Mutating a nanobody against a prolyl 4-hydroxylase domain protein

The target was a prolyl 4-hydroxylase alpha subunit Fe(2+) 2OG dioxygenase domain-containing protein from Gammaproteobacteria.

Target sequence: MLELPQALRELLHAELQPLVEAWAGDYLVPTYVYGIREYLRGSILKMHRDRVETHIASVILNVDQQGVRTPWPLFMHDHQFRTHAVLLEPGEMLFYEGARLLHGRPEPFDGERYANVFVHYKCL

Starting nanobody (VHH), numbered sequentially along the chain: QVQLQESGGGLVQAGGSLRLSCVASGRTSNSYGDVWFRQAPGKERKFVAAILAGLTRYAESVKGRFTISRDNAKNTVHLQMNSLKPEDTAVYYCHSVDLITIEEYWGKGTQVTVSS

A model of the two together, with the target as the first chain:
């Protein structure tokens, strides 16, 4: 995973923060913007929760999909333990509570490339 | 190989406007973040504006006066500069970052001079 240059990390944290705060109903502090996380054919992300210390509220920005033969959803629990399948297209974003809700991509990726940027916040 | 070329700089009186363009060649996707920087003589290069996935951010000194935009069909990033002040005088650099590879590209810069 390659780290984004500072100007773009600052853009993402600053411009998304009011949207994520409004969605979460709480004040937040930026923690990380990871660079490009890419997935290749056969990739799986086991169901998990993120770190509570740094990943209270998060955003996935889908930046690229190439050669996708079948949709590759993010599966995420809600607070009632129901499972939802979420699909993103390039340029779309998902806000989620990654530290609280189990999520992952347990189905193998059937495509050439799938790439995301992740943006994370913590509570004040 | 991605190459960036700025244009639209020049000499303008205070209160005037200029539109800078940055044309990218060699791009194969729209997965880029774009930034304008400027550098006055003897000063460090400073952030002006950035655009990524439709989100924009501006330096406080240019908010309300400058607008960044991107035309994906033409692989061009624009900086519309209104209500120019002498302190906006600088060389303006286009900076582009491949969001897939994190490769960084810089233009050669275009001079903007604002006279009082």
């Amino acid at each position: 995973m390659l780290e984004l240059p500072q100007a773009l990390r600052e853009l993402l944290h600053a411009e998304l923060q009011p949207l994520v705060e409004a969605w979460a109903g709480d004040y937040l502090v930026p923690t990380y913007v990871y660079g490009i996380r890419e997935y290749l054919r056969g990739s799986i992300l086991k169901m998990h929760r993120d770190r509570v210390e740094t990943h209270i509220a998060s955003v996935i920005l889908n930046v690229d999909q190439q050669g996708v033969r079948t949709p590759w959803p993010l599966f995420m629990h809600d607070h009632q333990f129901r499972t939802h399948a979420v699909l993103l297209e390039p340029g779309e974003m998902l806000f989620y509570e990654g530290a609280r809700l189990l999520h992952g991509r347990p189905e193998p990726f059937d495509g050439e490339r799938y790439a995301n940027v992740f943006v994370h916040y913590k509570c004040l | 190989q991605v190459q960036l070329q700025e244009s639209g700089g020049g000499l303008v009186q205070a209160g005037g406007s200029l539109r800078l363009s940055c044309v990218a060649s060699g791009r194969t996707s729209n997965s880029y973040g774009d930034v304008w920087f400027r550098q006055a003589p003897g000063k460090e290069r400073k952030f002006v504006a950035a655009i990524l996935a439709g989100l924009t951010r501006y330096a406080e000194s240019v908010k309300g006066r400058f607008t960044i935009s991107r035309d994906n069909a033409k692989n061009t990033v624009h900086l519309q500069m209104n209500s120019l002040k002498p302190e906006d005088t600088a060389v303006y650099y286009c900076h582009s970052v491949d969001l897939i590879t994190i490769e960084e590209y810089w233009g050669k810069g275009t001079q903007v001079t604002v006279s009082s």

All structures and outcomes here were computed, and no affinity was measured.

1. The first variant changed Leu52 to Tyr and Leu55 to Ile in the nanobody's CDR2. Leu52 had rested against target Leu8, Leu11 and Leu12, and Leu55 against target Leu11 and Leu16. Predicted affinity was far lower than for the starting design, which remained the running best. The variant could not be placed reliably on the target. A bulky, polar-tipped tyrosine may have suited this leucine patch poorly, though the altered branching at 55 could also have been responsible.

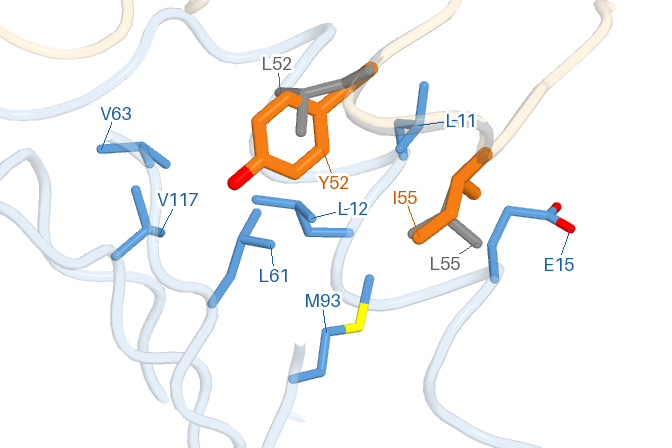
Leu52 to Tyr and Leu55 to Ile, overlaid on the earlier pose near target Leu11 and Leu12, with old side chains gray, new ones orange and target residues blue. In every panel, a dashed line is a polar contact in that particular model; the text counts only contacts that most of the models share.

2. Leu99 to Arg altered a CDR3 residue that only grazed target Leu4, Leu8, Ile36 and Val63. The modelled interface deteriorated sharply, and no dependable binding geometry emerged. Those neighbours are all nonpolar, so the likely problem was bringing a charge into a place with nothing to compensate for its lost water.

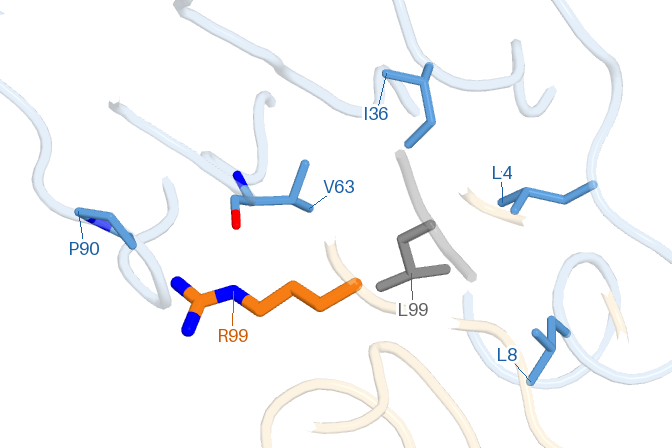
Leu99 to Arg, overlaid on the earlier pose among target Leu4, Leu8, Ile36 and Val63.

3. Also in CDR3, Glu104 to Tyr replaced a side chain that lay against target Pro5. This variant was predicted to bind much more weakly than the running best, and its placement was uncertain. Aromatic rings often stack well on proline, so that contact alone did not explain the loss.

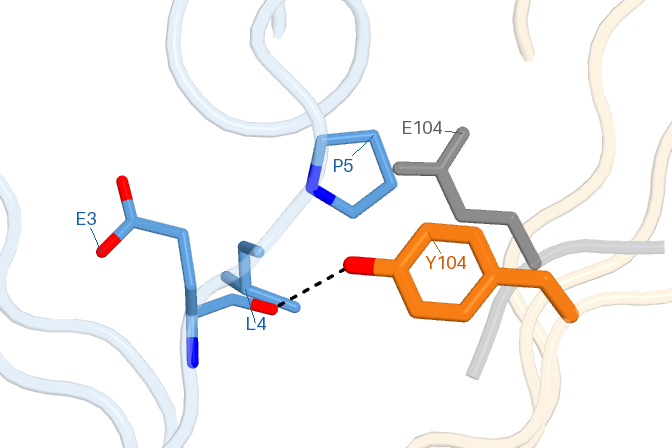
Glu104 to Tyr beside target Glu3, Leu4 and Pro5.

4. Ala50 to Ile and Gly54 to Thr came together in CDR2. Ala50 had only just reached target Leu8 and Leu11, and Gly54 had no lasting contact. Predicted affinity was far higher, and the variant became the running best, carrying both mutations forward. Ile50 pressed against target Leu11, while Thr54 hydrogen-bonded to the backbone of target Pro90. The nanobody also shifted: its Val35 left target Ala7 and Leu8 for Leu11, and its Phe47 left target Ala7 for Leu11 and Glu15. Fuller burial of Leu11 and the new polar anchor may both have helped, but neither mutation was tested alone.

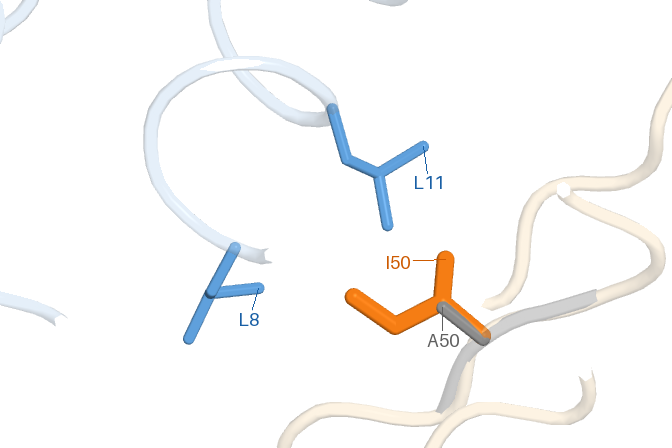
Ala50 to Ile near target Leu8 and Leu11, with the old binder overlaid on the new pose.

5. Ser29 to Asp in CDR1 was paired with Ile102 to Ser in CDR3. Ser29 had no regular partner, whereas Ile102 nestled among target Leu2, Leu4 and Ile36. Against the new running best, the modelled interface deteriorated greatly, leaving no trustworthy pose. Putting a small polar residue into a hydrophobic cluster was the more obvious suspect, although the added charge at 29 could not be excluded.

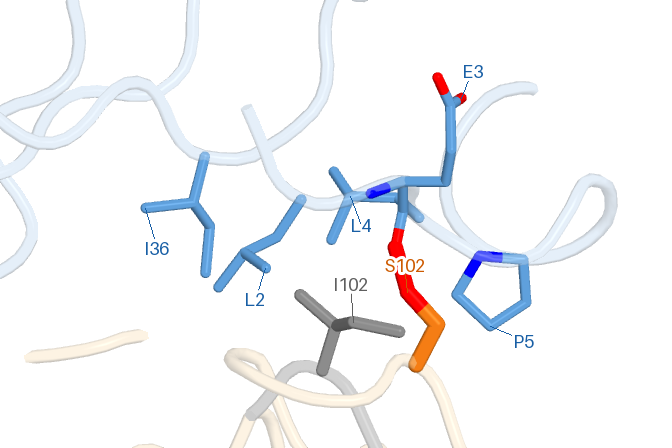
Ile102 to Ser with target Leu2, Leu4 and Ile36.

6. The next variant combined Ala53 to Val in CDR2 with Glu104 to His. Ala53 had touched target Pro90, and Glu104 target Pro5. Predicted affinity fell a long way, and the complex could not be modelled with confidence. Replacing Glu104 had already been costly by itself, so that change might have sufficed, leaving the valine's effect unknown.

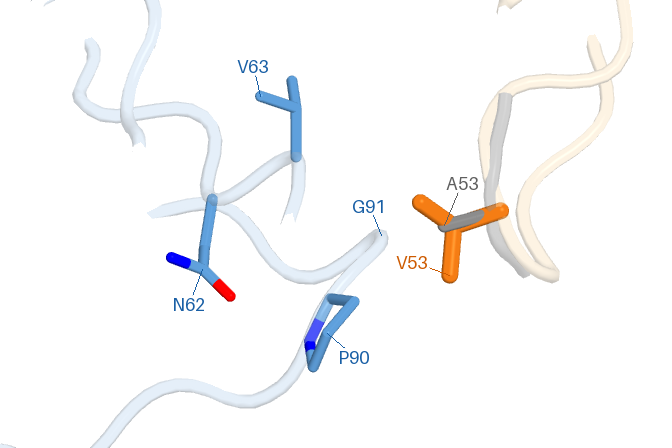
Ala53 to Val, superimposed on the earlier pose near target Val63, Pro90 and Gly91.

7. Arg57 to Thr in CDR2 accompanied Val97 to Leu in CDR3. Arg57 had held target Glu15 through a salt bridge and a hydrogen bond to its backbone, while Val97 sat against target Pro5 and Leu8. The pair was predicted to bind far more weakly, with no settled orientation. Threonine has neither arginine's charge nor its reach, and the longer leucine may have crowded the target's helix, so either could have done the damage.

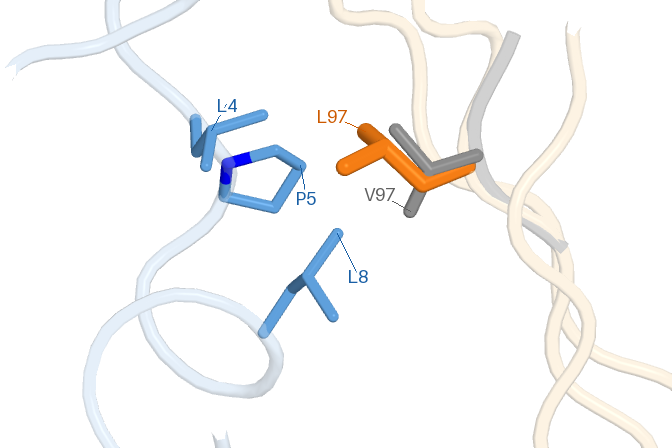
Val97 to Leu, superimposed on the earlier pose beside target Leu4, Pro5 and Leu8.

8. Thr54 to Arg and Glu104 to Gly replaced the residues that bonded to the backbone of target Pro90 and leaned on target Pro5, respectively. A large deterioration of the modelled interface followed, and no new contacts could be assigned. Plausible causes were the loss of threonine's hydroxyl and the removal of the glutamate side chain, with glycine perhaps loosening CDR3 as well.

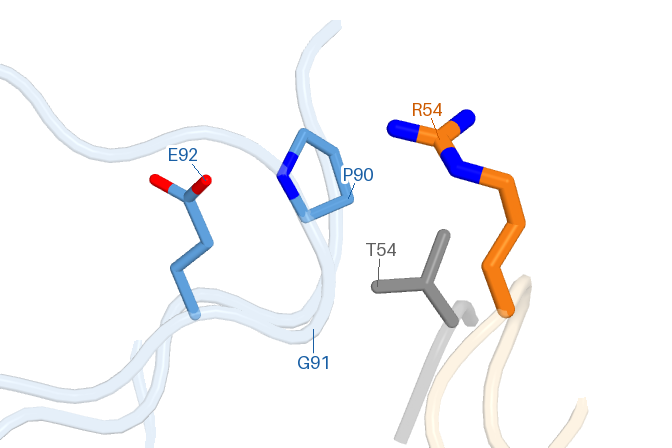
Thr54 to Arg, placed on the earlier pose by target Pro90, Gly91 and Glu92.

9. Ser31 to Arg in CDR1 was tried with Arg57 to Phe. Ser31 had hydrogen-bonded to target Asp64, and Arg57 had paired with target Glu15. Predicted affinity was much lower than for the running best, and the binding mode was unresolved. Phenylalanine cannot form a salt bridge, and arginine at 31, despite an acidic partner nearby, may have been too long for a site that suited serine.

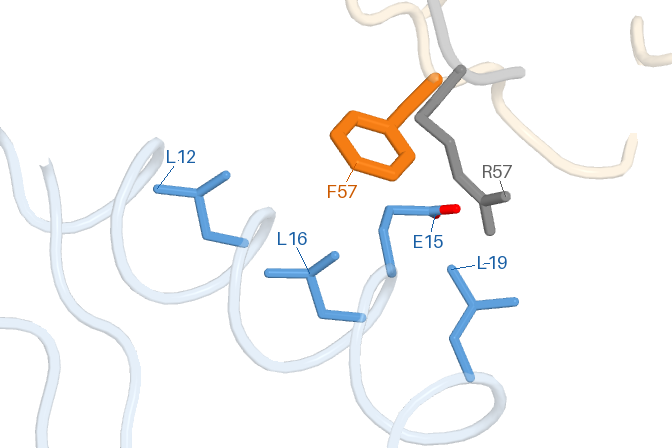
Arg57 to Phe near target Leu12, Glu15, Leu16 and Leu19.

10. Glu104 to Met, made alone, again changed the residue beside target Pro5. The modelled interface deteriorated severely, with no credible placement of the nanobody. Methionine keeps a flexible chain of similar length, so this suggested that the carboxylate mattered, perhaps for CDR3's shape or the overall charge balance. The contacts showed no salt bridge to account for it.

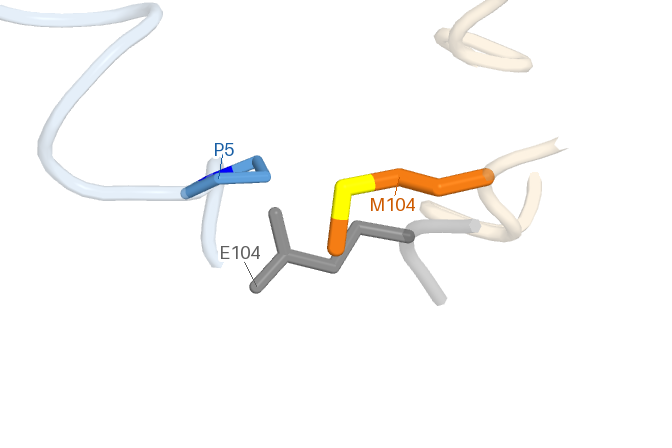
Glu104 to Met next to target Pro5.

11. Leu99 to Val shortened a residue that, in the running best, touched target Ile36 and hydrogen-bonded through its own backbone to target Arg113. The variant was predicted to bind much more weakly. Val99 met target Leu4 instead, and the pose moved. Binder Leu52 gained target Leu12, but binder Val35, Phe47 and Ala53 lost target Leu11, Glu15 and Pro90, respectively. Leucine's length and shape apparently helped seat the whole nanobody.

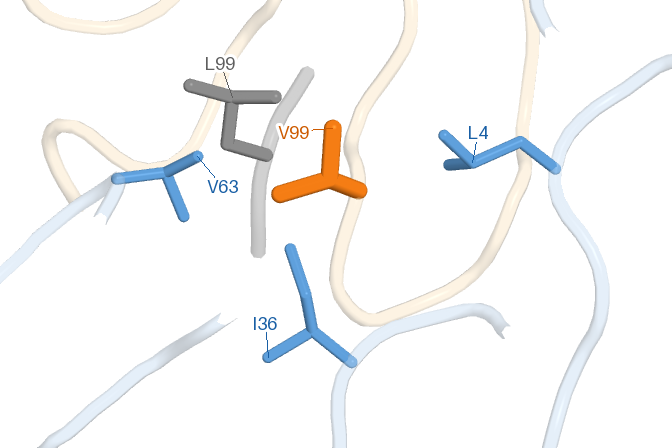
Leu99 to Val among target Leu4, Ile36 and Val63.

12. Leu52 to Ile changed only the branching of a side chain that now lay on Leu61 and Val63, in a target strand. Predicted affinity was lower, and the running best stayed. Ile52 kept both partners, while binder Leu55 gained target Met93 and binder Ile102 gained target Glu3. The contacts therefore did not explain the decline, though branching closer to the backbone may have strained CDR2.

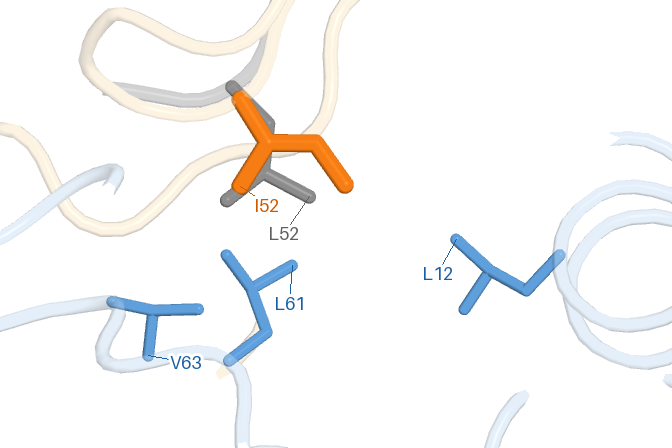
Leu52 to Ile with target Leu12, Leu61 and Val63.

13. Ile102 to Val trimmed one carbon from the side chain lying among target Leu2, Leu4 and Ile36. The modelled interface improved, and Val102 joined Ile50 and Thr54 in the running best. Valine kept target Leu2 and Ile36 but gave up Leu4. Elsewhere, binder Arg57 reached target Leu19, framework Trp106 reached target Ala7, and binder Leu52 lost target Leu61. A slightly smaller hydrophobic residue may have let the rest of the nanobody settle more comfortably.

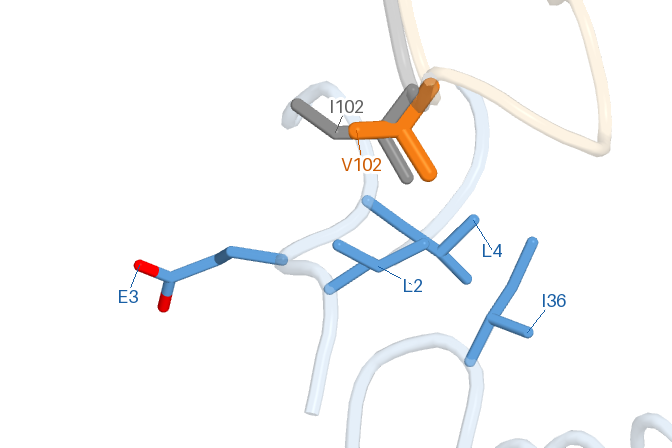
Ile102 to Val beside target Leu2, Leu4 and Ile36.

14. Leu55 to Gly was combined with Leu99 to Trp. Leu55 had covered target Leu61 and Gly91, and Leu99 still engaged target Ile36 and Arg113. Compared with the updated running best, predicted affinity was far lower, and no reliable complex was obtained. Glycine probably left a hydrophobic gap, while tryptophan may have overfilled the space at 99; their effects could not be separated.

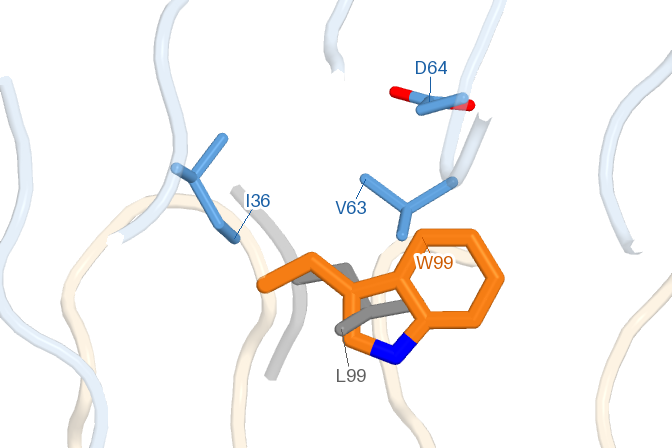
Leu99 to Trp, overlaid on the earlier pose near target Ile36, Val63 and Asp64.

15. Ala53 to Val and Arg57 to Thr were now made together. Ala53 had touched target Pro90, while Arg57 bonded to target Glu15 and lay along Leu19. The modelled interface deteriorated markedly. Val53 touched target Val63, Pro90 and Gly91, but Thr57 scarcely reached Glu15. Binder Thr54 lost its hydrogen bond to target Pro90, binder Leu55 lost target Gly91, and binder Leu52 traded target Val63 for Leu61. The valine's extra contacts seemingly could not offset the missing salt bridge and a disturbed CDR2.

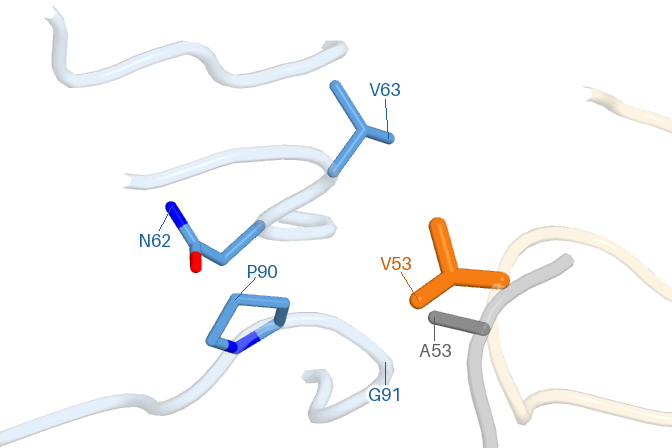
Ala53 to Val with target Val63, Pro90 and Gly91.

16. Leu99 to Pro and Val102 to Ala changed both CDR3 residues touching target Ile36; Leu99 also bonded to target Arg113, and Val102 met target Leu2. This variant was predicted to bind far more weakly and had no well-defined pose. Proline restricts the backbone and lacks an amide hydrogen, which may have disrupted the bond to Arg113, while alanine offered less nonpolar surface.

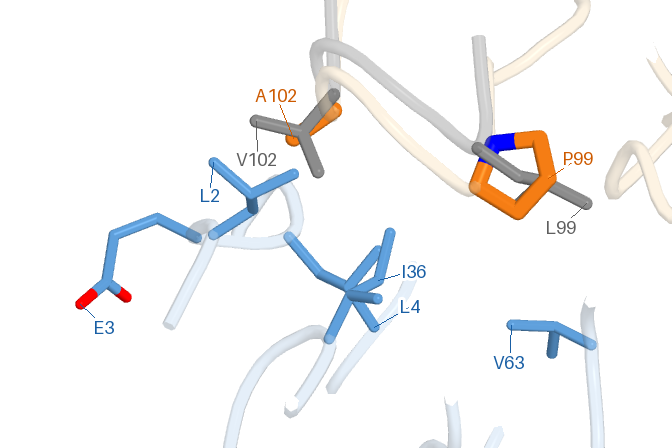
Val102 to Ala and Leu99 to Pro near target Leu2, Leu4, Ile36 and Val63.

17. Ser29 to Phe came with Val102 to Gly. Ser29 still lacked a steady partner, and Val102 rested on target Leu2 and Ile36. Predicted affinity dropped steeply, and the nanobody's position was left in doubt. Removing the side chain at 102 probably emptied that hydrophobic site, though the new ring in CDR1 might have contributed.

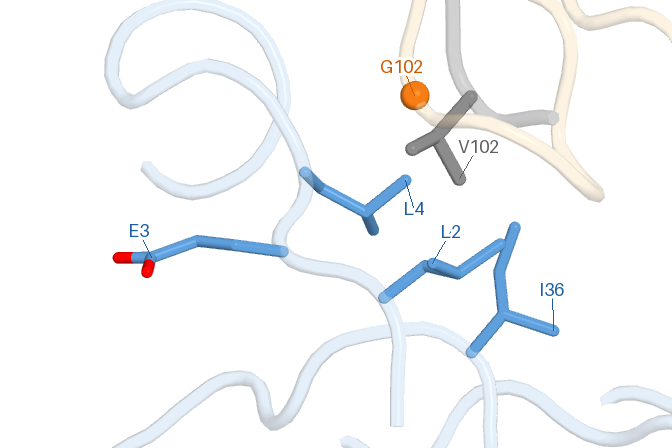
Val102 to Gly alongside target Leu2, Leu4 and Ile36.

18. Val102 to Tyr, on its own, enlarged the residue facing target Leu2 and Ile36. The modelled interface deteriorated greatly, without a convincing docked arrangement. Since even isoleucine had fared less well than valine, the likeliest reading was that a large aromatic ring did not fit.

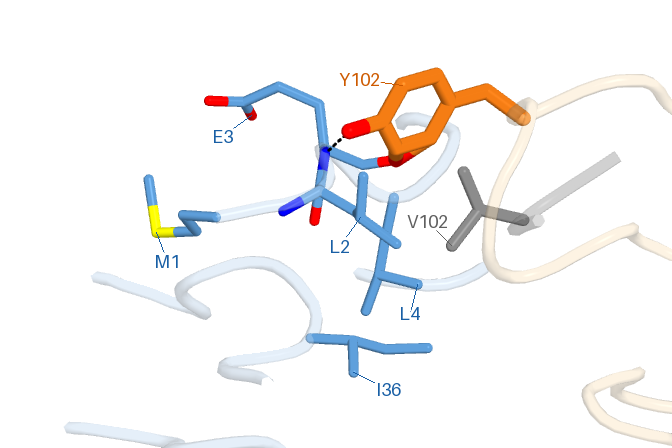
Val102 to Tyr near target Met1, Leu2, Leu4 and Ile36.

19. Ala53 to Thr and Val102 to Gln put polar groups where alanine had touched target Pro90 and valine had touched target Leu2 and Ile36. Predicted affinity was much lower, and the pose was too uncertain to interpret. Glutamine's amide probably suited its nonpolar neighbours poorly, and threonine may have crowded CDR2, but neither effect was isolated.

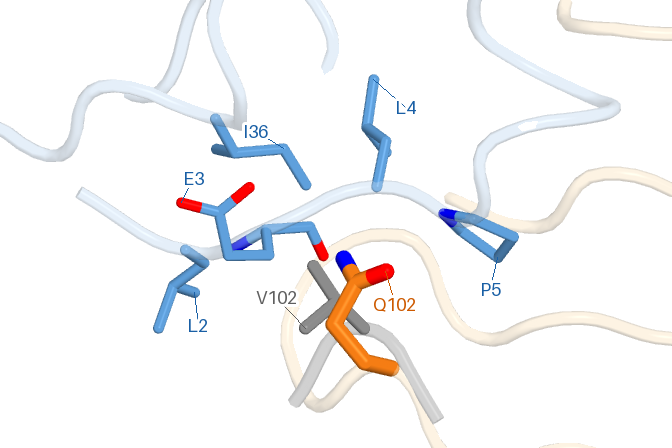
Val102 to Gln among target Leu2, Leu4, Pro5 and Ile36.

The best design overall was variant 13, which carried Ala50 to Ile, Gly54 to Thr and Ile102 to Val. It had a confidently modelled interface and was predicted to bind far more tightly than the starting nanobody.

Final sequence: QVQLQESGGGLVQAGGSLRLSCVASGRTSNSYGDVWFRQAPGKERKFVAIILATLTRYAESVKGRFTISRDNAKNTVHLQMNSLKPEDTAVYYCHSVDLITVEEYWGKGTQVTVSS

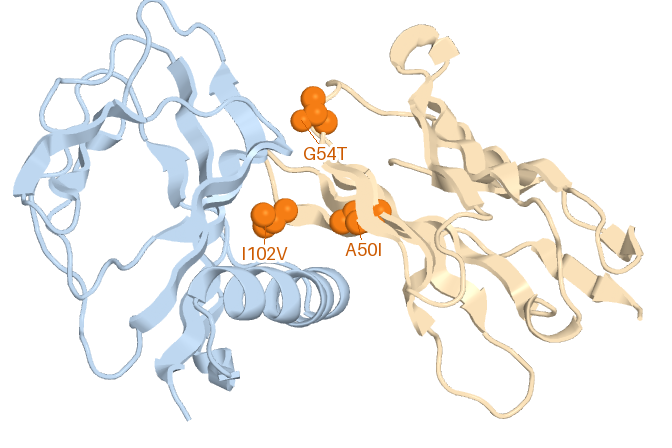
The whole final complex, with the target pale blue, the binder pale orange and side chains that differ from the start as orange spheres.

Against this target, the predictions favored closely sized hydrophobic side chains supported by polar anchors. Binder Val35, Phe47 and Ile50 gathered around Leu11 on the target's helix, with binder Val97 against target Pro5 and Leu8, and Trp106 against target Ala7. In CDR2, Leu52, a small Ala53 and Leu55 covered target Val63, Pro90, Leu61 and Gly91. Near target Ile36, the preferred CDR3 residues were leucine at 99 and a compact valine at 102.

The favored polar residues were Ser31 for target Asp64, Thr54 for the backbone of target Pro90, and a long, positive Arg57 for target Glu15, although these positions were only changed in paired mutations. The predictions also favored keeping Glu104, for reasons its contact with target Pro5 did not reveal.

They disfavored charge or a change of size at 99, bulky residues at 102, and probably tiny or polar ones there too. Even conservative swaps at 52 and 99 lowered predicted affinity, so fit appeared to matter more than simply adding contacts.